# Shaping a minibinder against the putative monooxygenase YcnE

The target, YcnE: MYGINVIYTMKPGKREEFLAGVTASGAQAAVRREEGCLQYDYFTSVDDPDKLLLLEKWTTRETQKVHMGQPHMALIQEVKDRYAADTILETYDLP

The starting design, a 63-residue minibinder: GKKISEEELLDILFEGFQEQFPGSSYEDFEEFMDFISDEALEKARKRANEFKSAKSLLAFLYN

Modelled complex:
């Protein structure tokens, strides 16, 4: 199992607009239907109103690579481009 | 900021890839890049100077 944490810093005051944009796009639901998607969830930071975690779990590294190429990911890239300022990536292998 | 060339973008992304995944090869990077859309790369290229590091720019490609 392959895990990814995508840690976003949003443009100031834009976290809720980012989340609304993701929901309106339908892309999160589409990702959850992809082969190999075990988890694709957004979590907000309690202490930093501009910080957001995307938690992803995939059956394999290969299913995660295929995910990045899916057409619906263009909708997420648009929302990210509009509202996200920075990104930190953490990855891990799980049994 | 200044728009970088496609070659400059790939150099920065490879640097970020090696920093994120120590011991990775250029072949590993090319395989990763095969899954990244041209649109995503162009957005990254336009904003490359806004990122704090090569790793941060690479991370922007993940969804």
């Amino acid at each position: 199992m392959y895990g990814i944490n995508v840690i976003y810093t949003m443009k100031p005051g834009k976290r809720e607009e980012f989340l609304a944009g993701v929901t309106a796009s339908g892309a999160q639901a589409a990702v959850r239907r992809e082969e190999g998607c075990l988890q694709y969830d957004y979590f907000t930071s309690v202490d930093d109103p501009d910080k957001l975690l995307l938690l992803e779990k995939w059956t394999t590294r290969e299913t995660q690579k295929v995910h990045m190429g899916q057409p619906h990911m263009a909708l997420i890239q648009e929302v990210k481009d509009r509202y996200a300022a920075d990104t930190i990536l953490e990855t891990y292998d799980l049994p | 900021g200044k728009k970088i060339s496609e070659e400059e973008l790939l150099d920065i992304l490879f640097e970020g890839f090696q920093e994120q995944f120590p011991g990775s090869s250029y072949e590993d990077f090319e395989e990763f890049m095969d899954f990244i859309s041209d649109e995503a790369l162009e957005k990254a290229r336009k904003r490359a100077n806004e990122f704090k590091s090569a790793k941060s720019l690479l991370a922007f490609l993940y969804n």

The site spans helices and strands of the target. Its nonpolar side chains include I4, M68, M73 and L89, and its charged ones include E62, K65, K80, D81 and D86. The binder meets it mainly through helices 2, 3 and 4 and the C-terminal tail. All structures and outcomes here come from prediction, and none has been measured.

## 1. F21I and R47M

In the starting design, loop residue F21 rests on target T91. R47, in helix 3, lies near target K11, forms a salt bridge with D81 and hydrogen-bonds to the backbone of D81 and A84. In the prediction, this candidate looks like a large step backward. No reliable binding pose emerges. Methionine cannot replace arginine's polar bonds, though losing the aromatic ring may also matter.

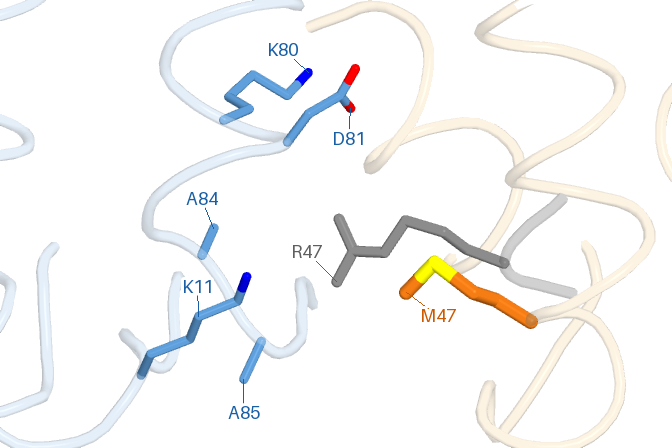
R47M near target K11, K80, D81, A84 and A85, with the old side chain gray, the new one orange and target residues blue. Throughout, dashed lines are the polar contacts of just the one model drawn; some don't hold up in repeat predictions, and the text doesn't count them.

## 2. S25G and Y62L

Binder loop residue S25 makes no lasting contact, whereas Y62, in the tail, lies against target I4, M68 and L89 and bonds through its backbone to K80. Against the current lead, the pair is predicted to be far worse. The binder cannot be placed with confidence, perhaps because leucine covers the nonpolar patch poorly or glycine loosens the loop.

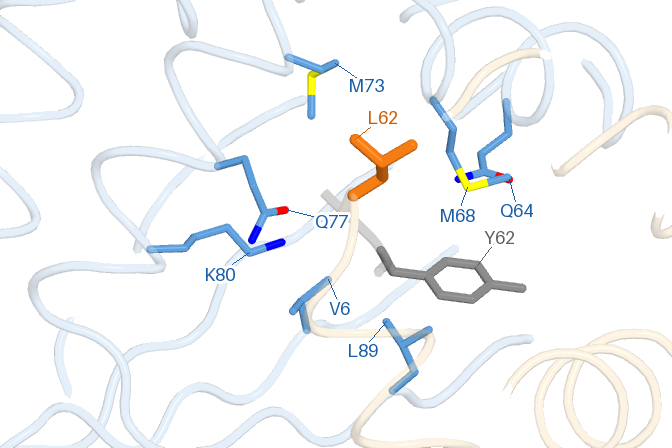
Y62L among target residues including M68, K80 and L89.

## 3. K43R and S56E

K43, in binder helix 3, pairs with target E78 and touches D81, while S56, in helix 4, hydrogen-bonds to target D86. The candidate is expected to bind much more loosely. Its pose is uncertain. A glutamate beside target D86 would plausibly be repelled, but its effect cannot be separated from the arginine's.

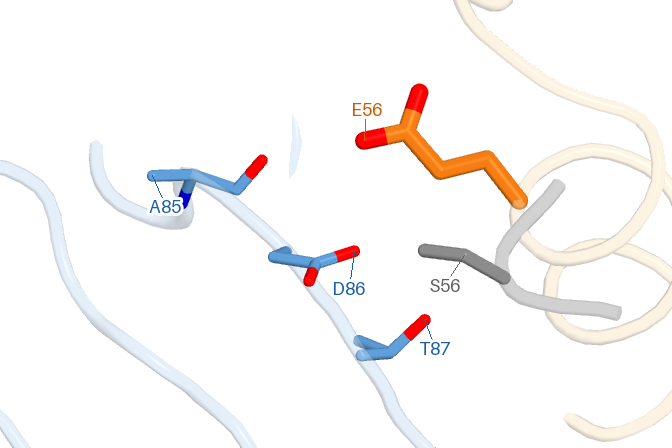
S56E beside target A85, D86 and T87.

## 4. E39F

E39, in binder helix 3, only grazes target A74. As modelled, this single change looks like a major setback. No dependable complex forms in the model, so there are no contacts to explain why the ring is unfavorable in this sequence.

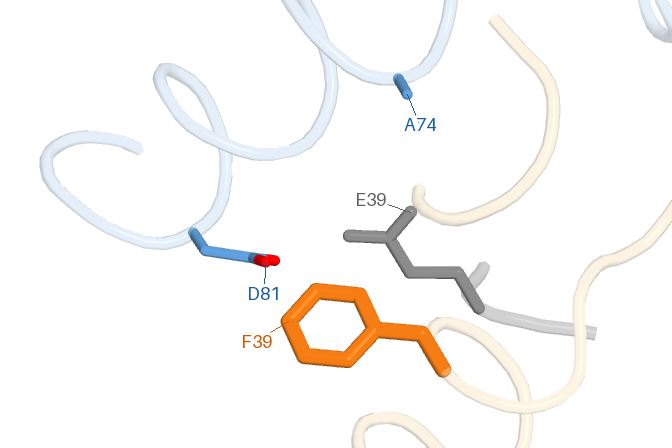
E39F with target A74 and D81.

## 5. F35Y and K43S

F35, in binder helix 2, leans on target K65 and V66 and shares a backbone hydrogen bond with G69. Binder K43 contacts target E78 and D81. The computed result is far better than the current lead, and both changes are carried forward.

Y35 keeps the old contacts and adds a hydrogen bond to target E62. S43 trades the salt bridge for hydrogen bonds to target Q77 and D81. Nearby, binder E39 settles against target A74, while binder A40 and R47 lose their packing and bonds with target Q77 and D81, respectively. Both new hydroxyls appear to suit their polar neighbors, and either could account for the gain.

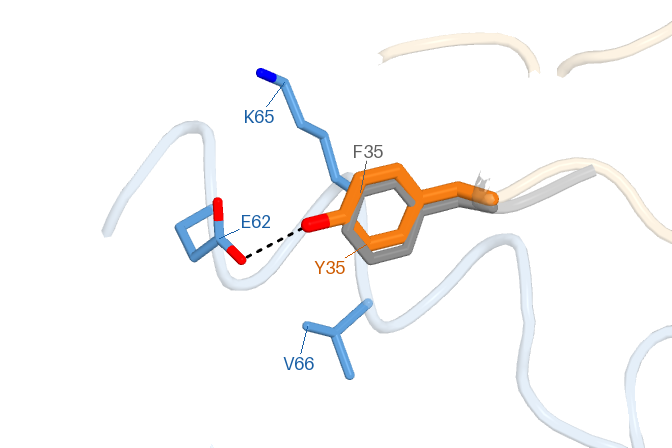
F35Y beside target E62, K65 and V66.

## 6. Y35N and Y62L

Binder Y35 engages target E62, K65, V66 and G69, and binder Y62 covers target I4, M68 and L89. Predicted binding is much weaker. The model finds no convincing pose, possibly because two separate parts of the interface lose a ring at once.

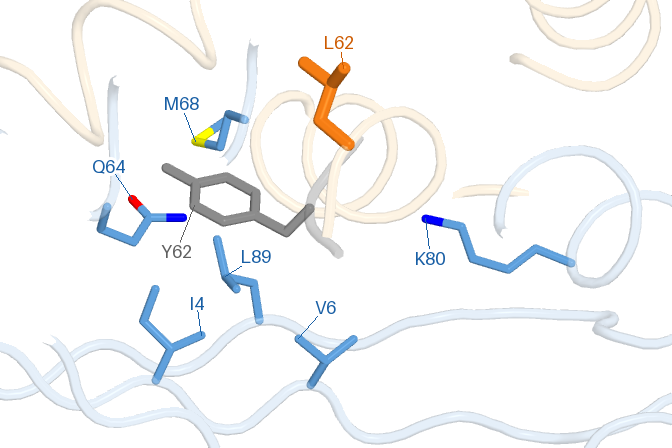
Y62L facing target residues including I4, M68 and L89.

## 7. F21L and E50R

Binder F21 sits against target T91, and E50, in helix 3, brushes target A85. The modelled candidate looks like a substantial loss. L21 makes only glancing contact with target R61, and R50 comes close to target K11. Lost packing and repulsion between positive charges are both plausible causes.

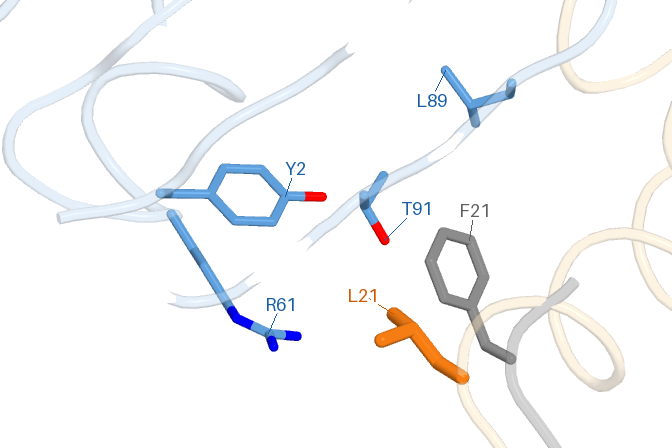
F21L with target Y2, R61, L89 and T91.

## 8. R47E and Y62K

Binder R47 now bonds to the target backbone at K80 and A84, while binder Y62 occupies the nonpolar patch. Relative to the current lead, the prediction is far worse. No pose is trustworthy. Glutamate cannot donate arginine's hydrogen bonds and lysine would bring charge to a hydrophobic surface, so either may be responsible.

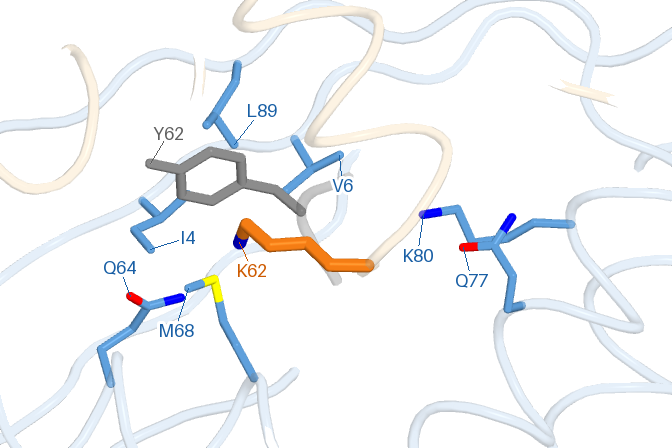
Y62K among target residues including I4, M68, K80 and L89.

## 9. S56N and F60V

In binder helix 4, S56 hydrogen-bonds to target D86 and the backbone of T87, and F60 lies along target K80. This candidate is predicted to bind more loosely. N56 retains only the D86 bond, and V60 keeps its backbone bond to K80 but not the packing. Binder F21 also leaves target T91. These losses seem to outweigh a restored salt bridge from binder R47 to target D81.

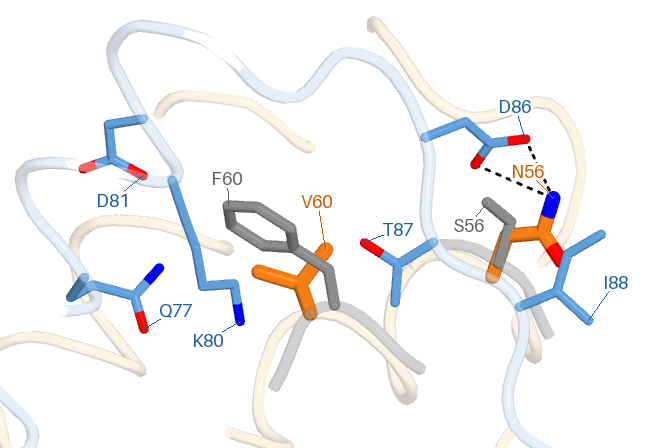
F60V and S56N near target residues including K80, D86 and T87.

## 10. N63G

The binder's last residue, N63, touches target M73, I76 and K80, hydrogen-bonds to K80 and uses its backbone to bond to H67. In the model the change looks like an improvement, and it is kept. G63 preserves just the bond to H67. Contacts alone do not explain the gain, though glycine may let the chain end fit with less strain.

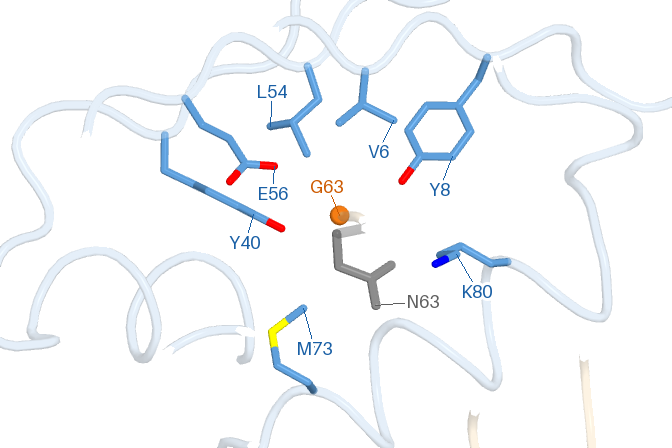
N63G among target residues including Y40, M73 and K80.

## 11. E39F and S56H

Binder E39 now rests on target A74, and binder S56 bonds to target D86 and T87. The pair is computed to be better than the current lead and replaces it.

F39 reaches target A74 and Q77. H56 keeps a hydrogen bond to target D86 while pressing against D86 and I88, and binder Y35 gains packing with target E62. Broader surface contact is a likely benefit. Since E39F alone fared badly in candidate 4, either the intervening changes, perhaps nearby K43S, accommodate it, or H56 compensates.

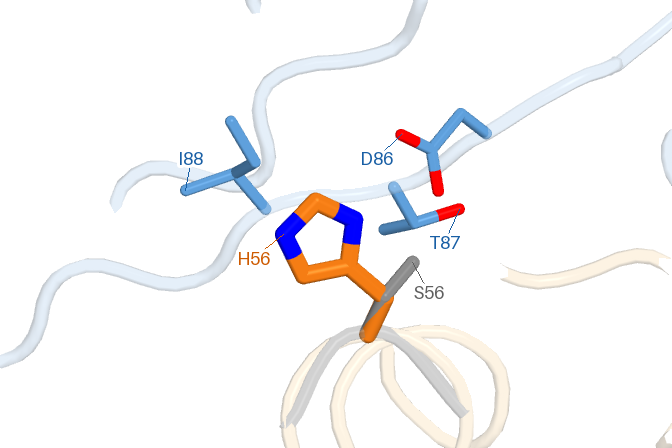
S56H beside target D86, T87 and I88.

## 12. F60Y and G63I

Binder F60 lies along target K80, and the backbone of binder G63 bonds to target Y40 and H67 in the current lead. Binding is expected to be far weaker. Y60 adds hydrogen bonds to target K80 and D81, and I63 touches target M68, M73, I76, Q77 and K80. However, the Y40 bond disappears, as does binder R47's bond to the K80 backbone. The added bulk may disturb an already close fit.

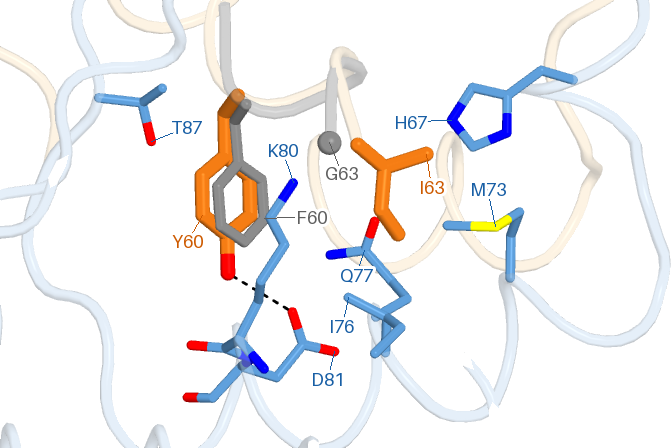
G63I and F60Y with target residues including H67, M73, K80 and D81.

## 13. S43E and Y62V

Binder S43 hydrogen-bonds to target Q77 and D81, and binder Y62 contacts target I4, Q64, M68 and L89. The prediction looks like a long step backward. The binder has no well-defined placement. Glutamate probably conflicts with target D81, and valine may be too short to span the patch.

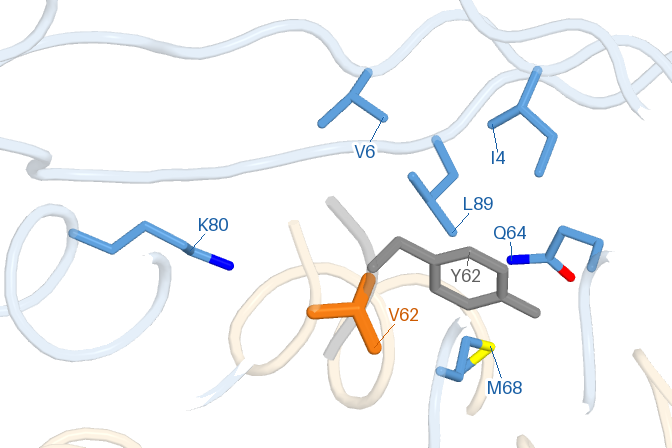
Y62V facing target residues including I4, Q64, M68 and L89.

## 14. D11E

D11, in binder helix 1, has no persistent contact with the target. Candidate and current lead are predicted to be about equivalent, so the change is not kept. E11 also stays clear of the target, as suits a conservative change outside the interface. Binder G63 loses its bond to target Y40 at no evident cost, suggesting that this bond alone does not explain candidate 12.

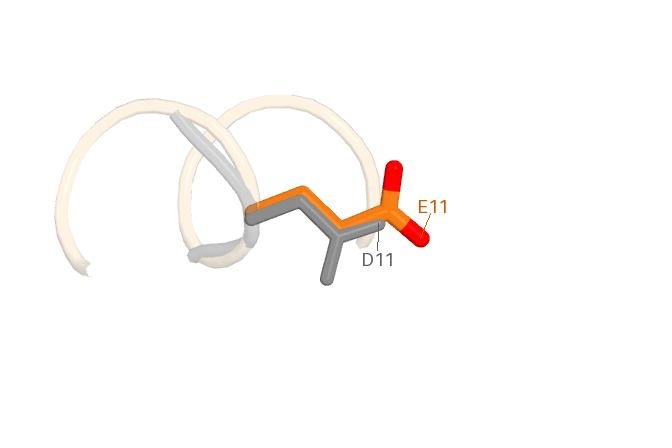
D11E, with no target residue near enough to draw.

## 15. Y35N and Y62F

Binder Y35 bonds to target E62 and lies against E62, K65 and V66, while binder Y62 touches target I4, Q64, M68 and L89. The modelled candidate binds less tightly. N35 touches K65 and shares a backbone bond with target G69, but gives up E62 and V66. F62 loses only Q64. Although binder F39 and A40 gain some packing, the lost contacts probably matter more. A pose survives here, unlike in candidate 6, which hints that a ring at binder position 62 helps, though the backgrounds differ.

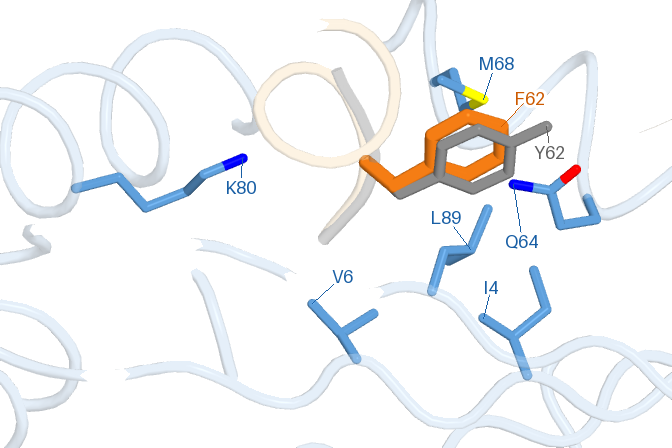
Y62F with target residues including I4, Q64, M68 and L89.

## 16. K3P and F14W

Neither K3, in the binder's opening loop, nor F14, in helix 1, makes sustained contact with the target. The computed result looks like a step forward, and both changes are retained. The new residues also lie outside the interface, but binder R47 regains its salt bridge with target D81. An indirect effect on the binder's fold is possible, although the contacts do not establish one.

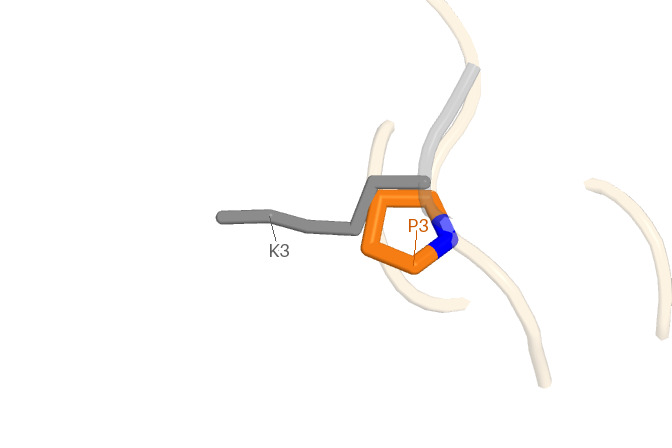
K3P, with no target residue close enough to show.

## 17. A40S and Y62P

A40, in binder helix 3, skims target Q77. Binder Y62 covers the nonpolar patch and bonds through its backbone to target K80. Against the current lead, the candidate is predicted to be far worse. S40 meets Q77, but binder S43 loses its hold on that residue. P62 contacts target M73 and Q77, abandoning I4, Q64, M68, L89 and the K80 bond. Proline's small, rigid ring probably redirects the tail.

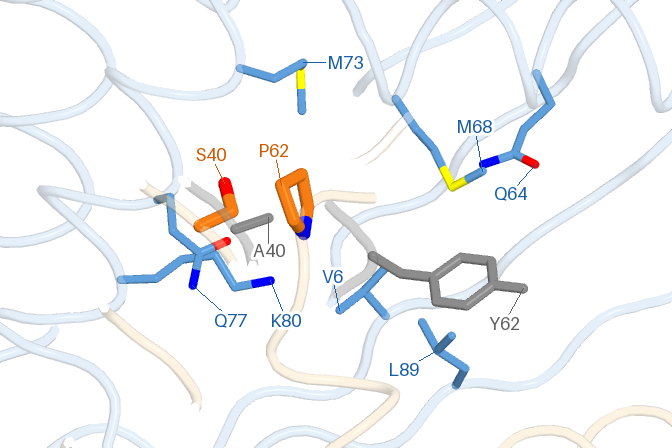
Y62P and A40S among target residues including M68, M73, Q77 and K80.

## The final design

Candidate 16 is the best overall and is predicted to be far better than the start. It carries K3P, F14W, F35Y, E39F, K43S, S56H and N63G, and its interface is modelled with confidence.

Its sequence: GKPISEEELLDILWEGFQEQFPGSSYEDFEEFMDYISDFALESARKRANEFKSAKHLLAFLYG

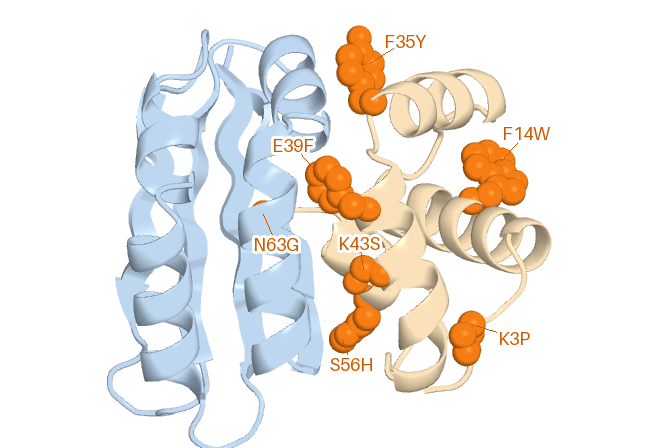
The final complex, with the target pale blue, the binder pale orange and side chains that differ from the start as orange spheres.

## What this target wants from a binder

The predictions favor aromatic side chains at several binder positions: Y62 over target I4, M68 and L89, Y35 against target E62, K65 and V66, F60 along target K80, and F21 on target T91. Every candidate that replaces one of these fares worse, though each also carries a second change. Binder F32 and I36 add nonpolar contact with target M68, and binder Q20 and A59 meet target L89.

Near target D81 and D86, the predictions favor hydrogen-bond donors on the binder: a small serine at 43, arginine at 47 and histidine at 56. Glycine is preferred at 63, the only gain traced to a single change. Phenylalanine at 39 appears to depend on the surrounding sequence.

The models argue against acidic residues at binder positions 43, 47 and 56, added positive charge near target K11, nonaromatic residues at 62 and bulk at the C-terminus. These cautions rest largely on paired changes, and extra contacts alone do not ensure tighter predicted binding.